Scientist: The target is NifQ, with this sequence: MNTTLNESSDSRYSKLEMLKLEREVMVFLQGYAKNRYSKYVIAPHIAAMSLQMNHLYEAMGFKNRVQMGKYMKCHFPKLAELKPVDKLWKKFLYDSINRVAPFCFTCKDNSNCFACQLAG

The starting nanobody, numbered sequentially along its chain, is: QVQLVESGGGVVQPGRSLRLSCAASGFTFSNYVDGWYRQAPGKQRELVAYIFSNTGYTRYADSVKGRFTISRDNSKNTMYLQMNSLKPEDTAVYYCARVGYFSDGQSYWGQGTQVTVSS

Computed backbone of the complex, before any changes:
Amino acid sequence: MNTTLNESSDSRYSKLEMLKLEREVMVFLQGYAKNRYSKYVIAPHIAAMSLQMNHLYEAMGFKNRVQMGKYMKCHFPKLAELKPVDKLWKKFLYDSINRVAPFCFTCKDNSNCFACQLAG
Amino acid sequence: QVQLVESGGGVVQPGRSLRLSCAASGFTFSNYVDGWYRQAPGKQRELVAYIFSNTGYTRYADSVKGRFTISRDNSKNTMYLQMNSLKPEDTAVYYCARVGYFSDGQSYWGQGTQVTVSS
Repeated sequence: MNTTLNESSDSRYSKLEMLKLEREVMVFLQGYAKNRYSKYVIAPHIAAMSLQMNHLYEAMGFKNRVQMGKYMKCHFPKLAELKPVDKLWKKFLYDSINRVAPFCFTCKDNSNCFACQLAG
Repeated sequence: QVQLVESGGGVVQPGRSLRLSCAASGFTFSNYVDGWYRQAPGKQRELVAYIFSNTGYTRYADSVKGRFTISRDNSKNTMYLQMNSLKPEDTAVYYCARVGYFSDGQSYWGQGTQVTVSS
């Protein structure tokens, strides 16, 4: 196996399952979008980035989770009100759709996701 | 003063290609979504494609998928739209737009460039 650990073969999901998962996250976010821009531009991007191995805020190009939180409050304010303060955004999104993130191999319960805990 | 300037429009025959450019200047923020929109006479302005500045994530309208490619050259602060296999239905004024990541969707717009595809 080569040393490029980001290949799709390292995900818990097949490529087809990844596409379905992306759509599920996107549709969930779209239900909370503040406006059409948030719904049709911002939500698809977050859904795509949520499939990556790294922390969601890093995948989005943010420096920290505070920036991620402000972004989510800007575009999905009602969803931001529902998120528990101590739960990470990627974990909250996947919990909300009853799924586990693609590269969360240590997270047999949602509290143990390795990528999410490194952000904390 | 912020500015977006489109160029590269013109009159071409069906099946040919054009490359549009959008040069940006005066912006102080570094996180944005750049997009191409078009408006044909008597129609509403429609999204053609967009690209996220930090991640390079792109999306396309179904009508242009496989024919158009959006890209950026960050060193020139310029966005491009490569339009291949042009059809008469692609005739429109093409606008580039930029929206900050934290915006409510308020866009900065260029003046537009005419693309005409005719026999």

All structures and binding effects here are computed, not measured.

How does the binder fare with Y50V and Y57H together in CDR2?

Colleague: It is predicted to bind much more weakly than the start, which remains our baseline. Binder Y50 hydrogen-bonds to the backbone of target Y40 and rests on V41, while binder Y57 covers target P44, H45 and A48. The mutant cannot be placed reliably. Smaller side chains probably leave this helical surface poorly covered, though either mutation could be responsible.

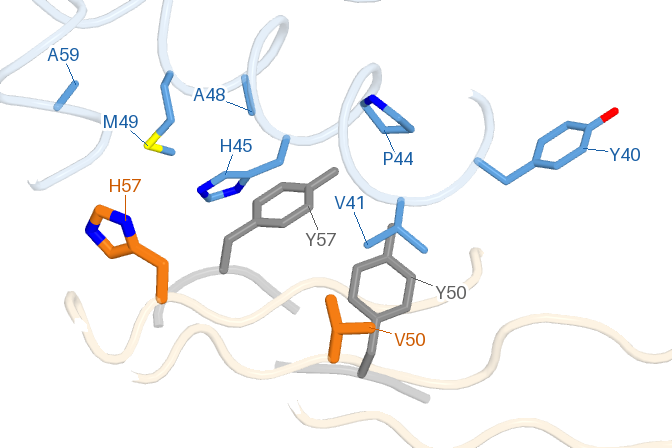
Binder Y50V and Y57H near target Y40, V41, P44, H45 and A48, with old side chains gray, new ones orange and target residues blue. The close-ups each come from a single predicted structure, whose polar contacts are dashed; the discussion ignores those that don't recur across predictions.

Scientist: What about S103W with G105W in CDR3?

Colleague: That mutant scores below the baseline. Binder S103 grazes target Y37, C74 and H75, and binder G105 just reaches Y37. Neither tryptophan finds a lasting contact, and binder D104 loses its backbone hydrogen bond to target N35. The large rings may unsettle the loop.

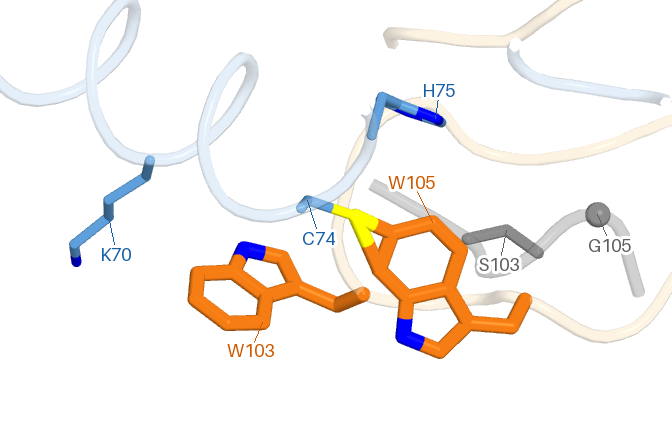
Binder S103W and G105W near target K70, C74 and H75, with the old binder overlaid on the new pose.

Scientist: And S107R, further along CDR3?

Colleague: Predicted binding is much stronger, so R107 joins the baseline. Neither serine nor arginine keeps a steady hold on the target, so the contacts don't explain the gain.

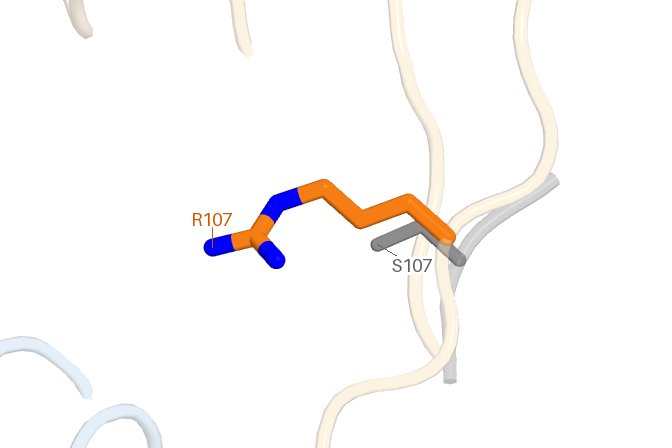
Binder S107R, with no target residue near enough to draw.

Scientist: What does Y50H do in CDR2?

Colleague: This mutant is predicted to bind more tightly and becomes the baseline. Histidine still lies against target V41 but gives up the hydrogen bond to Y40, and binder F52 loses touch with target I42. Those contacts appear dispensable, though why the smaller ring is preferred is unclear.

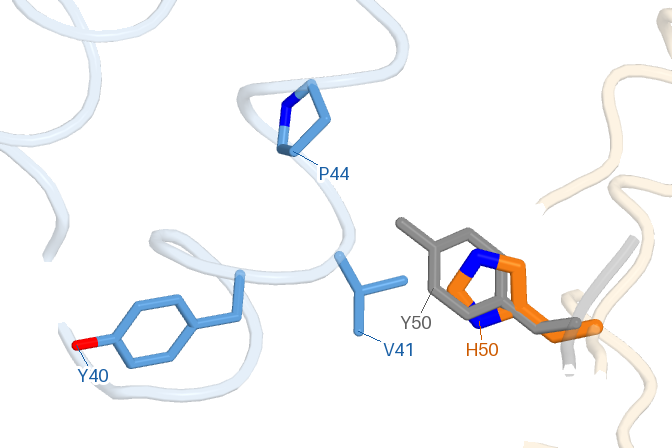
Binder Y50H beside target Y40, V41 and P44.

Scientist: Suppose CDR3 takes V99D and F102G together.

Colleague: Predicted binding is much weaker. Binder V99 sits against target Y37, and binder F102 nestles among target F62, K70, Y71 and C74. With one made charged and the other stripped of its side chain, no convincing complex emerges. Lost hydrophobic packing is a likely cause, but this pair cannot apportion the blame.

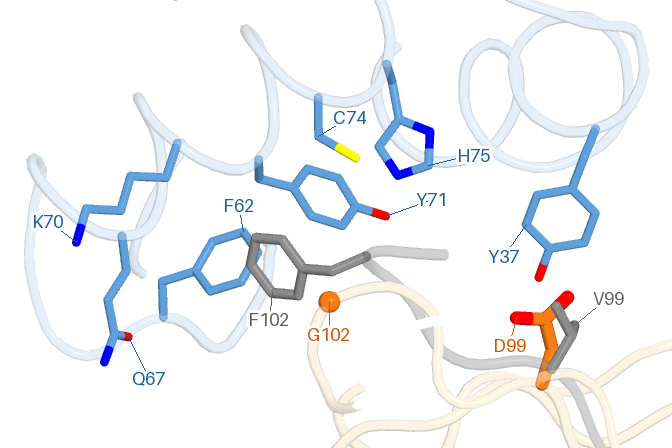
Binder V99D and F102G with target Y37, F62, K70, Y71 and C74.

Scientist: How about V99K by itself?

Colleague: It scores far below the baseline. Valine offers target Y37 a compact, nonpolar surface, whereas with lysine the binder has no dependable placement. A long, charged chain seems a poor fit there.

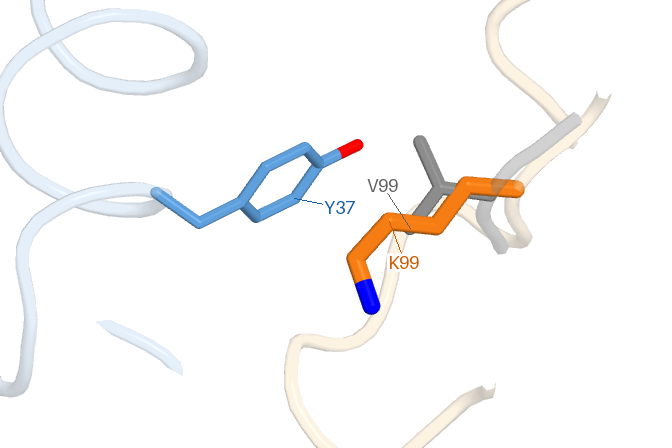
Binder V99K beside target Y37.

Scientist: What happens with Y101F in the same loop?

Colleague: The mutant is predicted to bind more weakly. Like tyrosine, phenylalanine touches target F62 and Y71 and bonds through its backbone to H75. However, binder F102 loses target F62, and binder N54 moves its hydrogen bond from the backbone of target G61 to that of M60. The hydroxyl may help seat the loop.

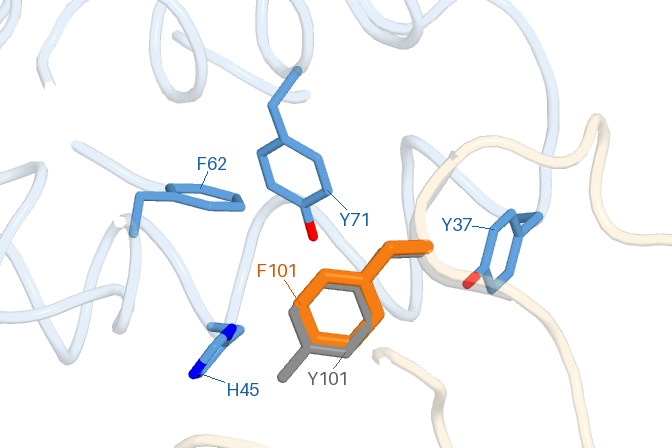
Binder Y101F among target Y37, H45, F62 and Y71.

Scientist: And V99E in the binder?

Colleague: Predicted binding is far weaker. Glutamate still meets target Y37, but two backbone hydrogen bonds disappear: binder G100 to target Y37, and binder D104 to target N35. New CDR2 contacts with target I42 and P44 don't compensate. A charge here plausibly disturbs how CDR3 lies.

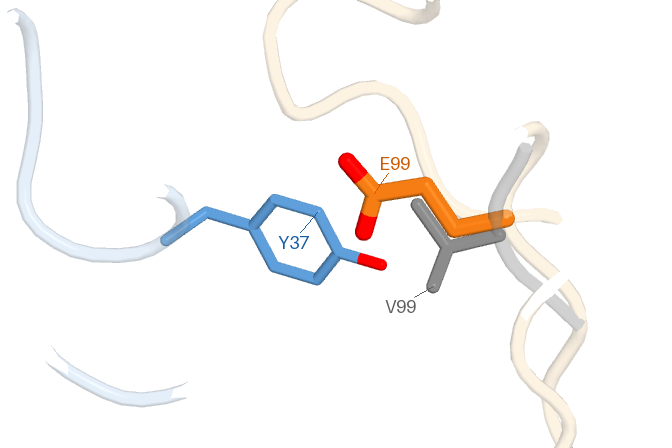
Binder V99E next to target Y37.

Scientist: How does S103R in CDR3 compare?

Colleague: It scores far below the baseline. Serine only brushes target Y37, C74 and H75, yet arginine leaves the binding arrangement uncertain. Together with the tryptophan pair, this suggests that a small residue suits the position.

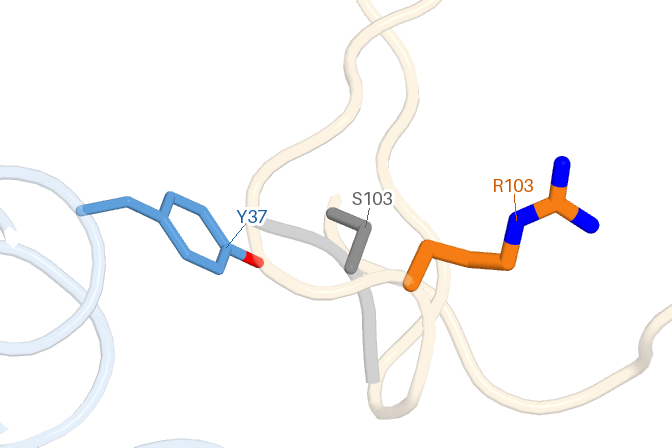
Binder S103R near target Y37.

Scientist: What if the binder combines the reversal H50Y with V99E?

Colleague: That combination is predicted to bind much more weakly. Tyrosine keeps the contact with target V41 and adds hydrogen bonds to the backbone of Y40 and V41. Glutamate still touches target Y37, but binder G100 again loses its bond there, and binder V33 parts from target V41. Since V99E is very costly alone, it probably drives this loss too.

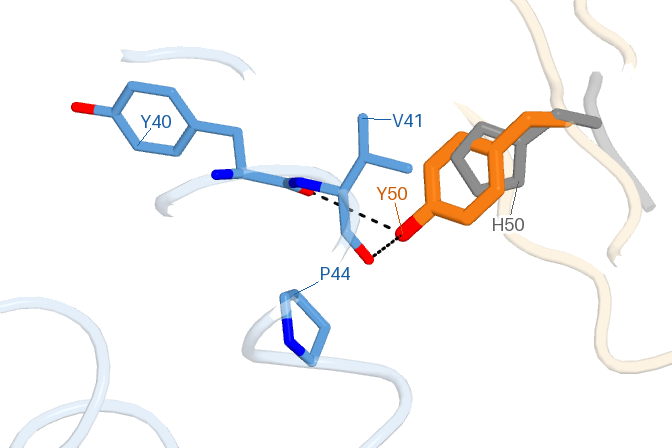
Binder H50Y with target Y40, V41 and P44.

Scientist: What about F102G alone in CDR3?

Colleague: Predicted binding is much weaker. Glycine removes the ring that spans target F62, K70, Y71 and C74, and no reliable pose remains. That ring looks like an anchor, although glycine's flexibility could also contribute.

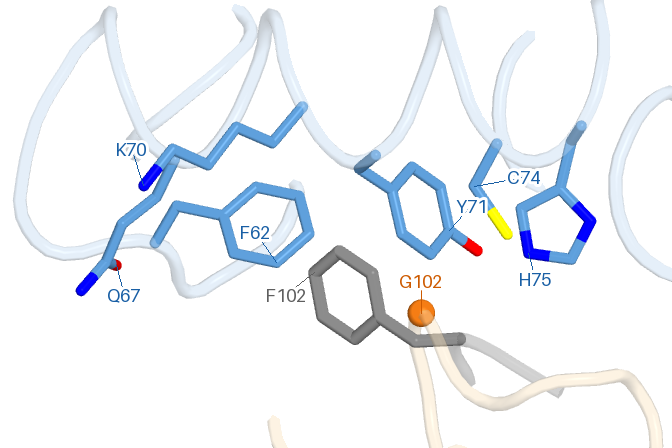
Binder F102G facing target F62, K70, Y71 and C74.

Scientist: And F102L?

Colleague: This also scores far below the baseline. Leucine reaches target Y71 and C74 but misses F62 and K70. Binder V33 and G100 lose their contacts with target V41 and Y37 as well. Hydrophobicity alone seems insufficient, and the patch apparently favors a broad aromatic ring.

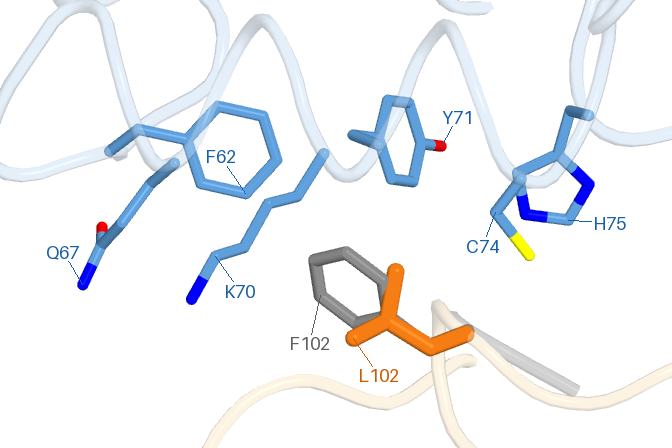
Binder F102L among target F62, K70, Y71 and C74.

Scientist: What does G105Y do in that loop?

Colleague: It is predicted to bind far more weakly. Glycine skims target Y37, and with tyrosine the binder cannot be confidently positioned. The loop may need glycine's small size or backbone freedom, which also fits the milder loss with the tryptophan pair.

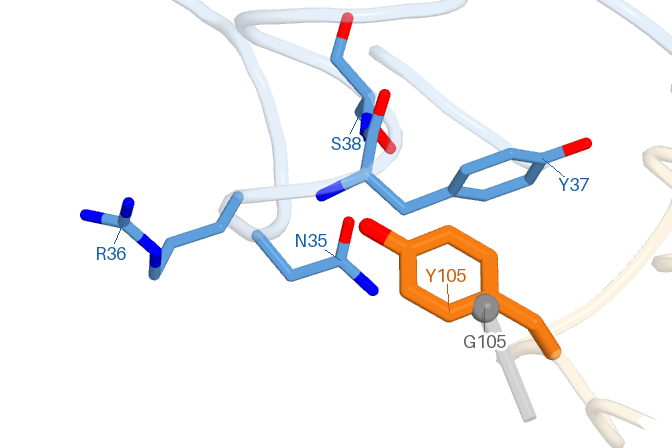
Binder G105Y overlaid on the earlier design's pose, near target N35, R36, Y37 and S38.

Scientist: How about N31S in CDR1 with Y101E in CDR3?

Colleague: Predicted binding is stronger, and both enter the baseline. Binder S31 drops asparagine's faint contact with target Q67. Binder E101 leaves target F62 but keeps its packing against Y71 and its backbone bond to H75, and adds a hydrogen bond to Y71. Binder F102 trades target C74 for Q67, while binder N54 loses its bond to target G61. A polar tip at 101 may help, consistent with Y101F, but neither mutation can be credited alone.

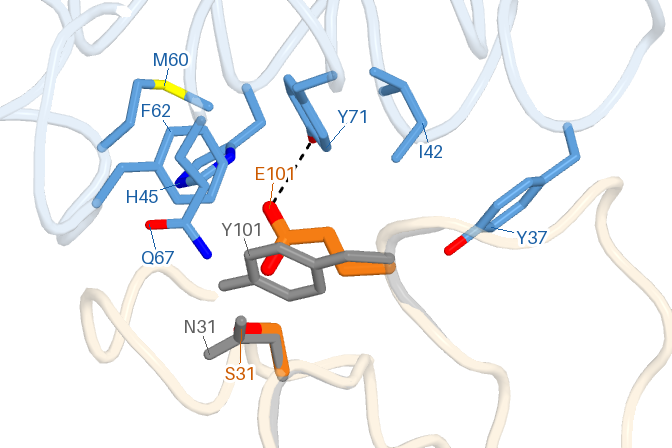
Binder N31S and Y101E with target residues including F62, Q67 and Y71.

Scientist: What comes of T55K in CDR2?

Colleague: The mutant scores far below the baseline. Threonine hydrogen-bonds to target H45 and tucks against H45, M49 and M60. Lysine touches target G61 instead, the binder shifts, and its V33 loses target V41. The long, charged chain probably cannot fit threonine's niche.

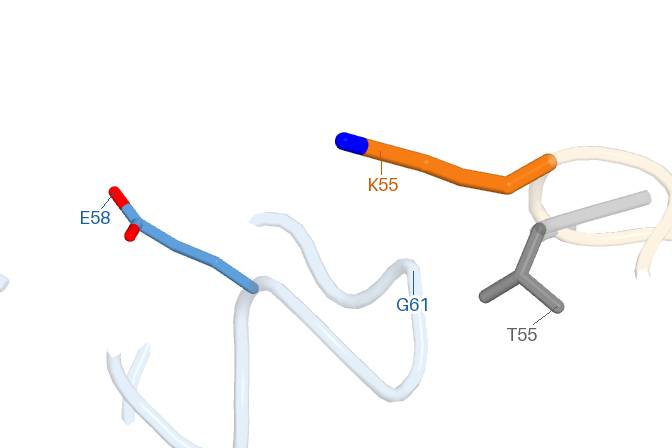
Binder T55K near target E58 and G61, with the old binder overlaid on the new pose.

Scientist: And F52Y, also in CDR2?

Colleague: It is predicted to bind more weakly. The ring stays against target V41 and H45, and tyrosine adds a hydrogen bond to the V41 backbone. The contacts don't explain the loss, though taking the hydroxyl out of water may cost more than the bond returns.

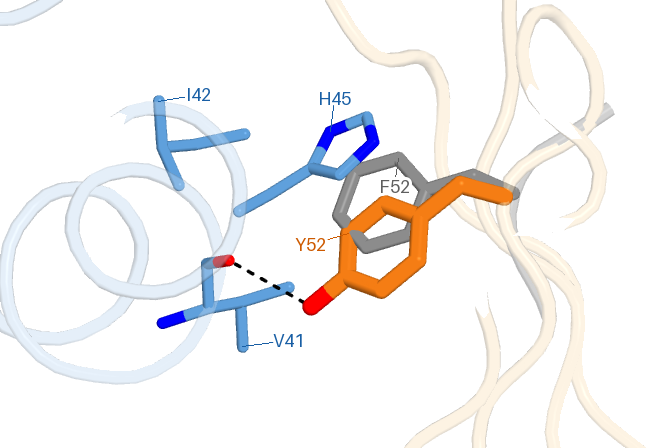
Binder F52Y beside target V41, I42 and H45.

Scientist: Which design ranks highest overall?

Colleague: The one carrying N31S, Y50H, Y101E and S107R. It has a confidently modelled interface and is predicted to bind much more tightly than the start. Its sequence is: QVQLVESGGGVVQPGRSLRLSCAASGFTFSSYVDGWYRQAPGKQRELVAHIFSNTGYTRYADSVKGRFTISRDNSKNTMYLQMNSLKPEDTAVYYCARVGEFSDGQRYWGQGTQVTVSS

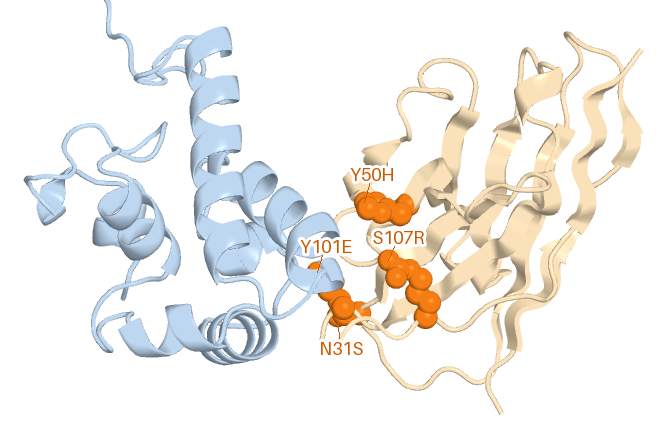
The final complex, with the target pale blue, the binder pale orange and side chains that differ from the start as orange spheres.

Scientist: So what does NifQ want from a binder?

Colleague: The predictions favor two gripping surfaces. In CDR2, they favor histidine at 50 and phenylalanine at 52 against target V41, a short threonine at 55 bonding to target H45, and tyrosine at 57 over target H45, A48 and M49. In CDR3, they favor nonpolar valine at 99 against target Y37 and aromatic phenylalanine at 102 against target F62, Q67 and Y71, with the loop's backbone bonding to target N35, Y37 and H75. Glutamate at binder 101, paired with serine at 31, is also favored, as is arginine at 107 despite its lack of steady contact.

In the binder, they disfavor either charge at 99, a smaller residue at 102, bulk at 103 or 105, lysine at 55 and a hydroxyl at 52. An extra hydrogen bond does not by itself mean stronger predicted binding.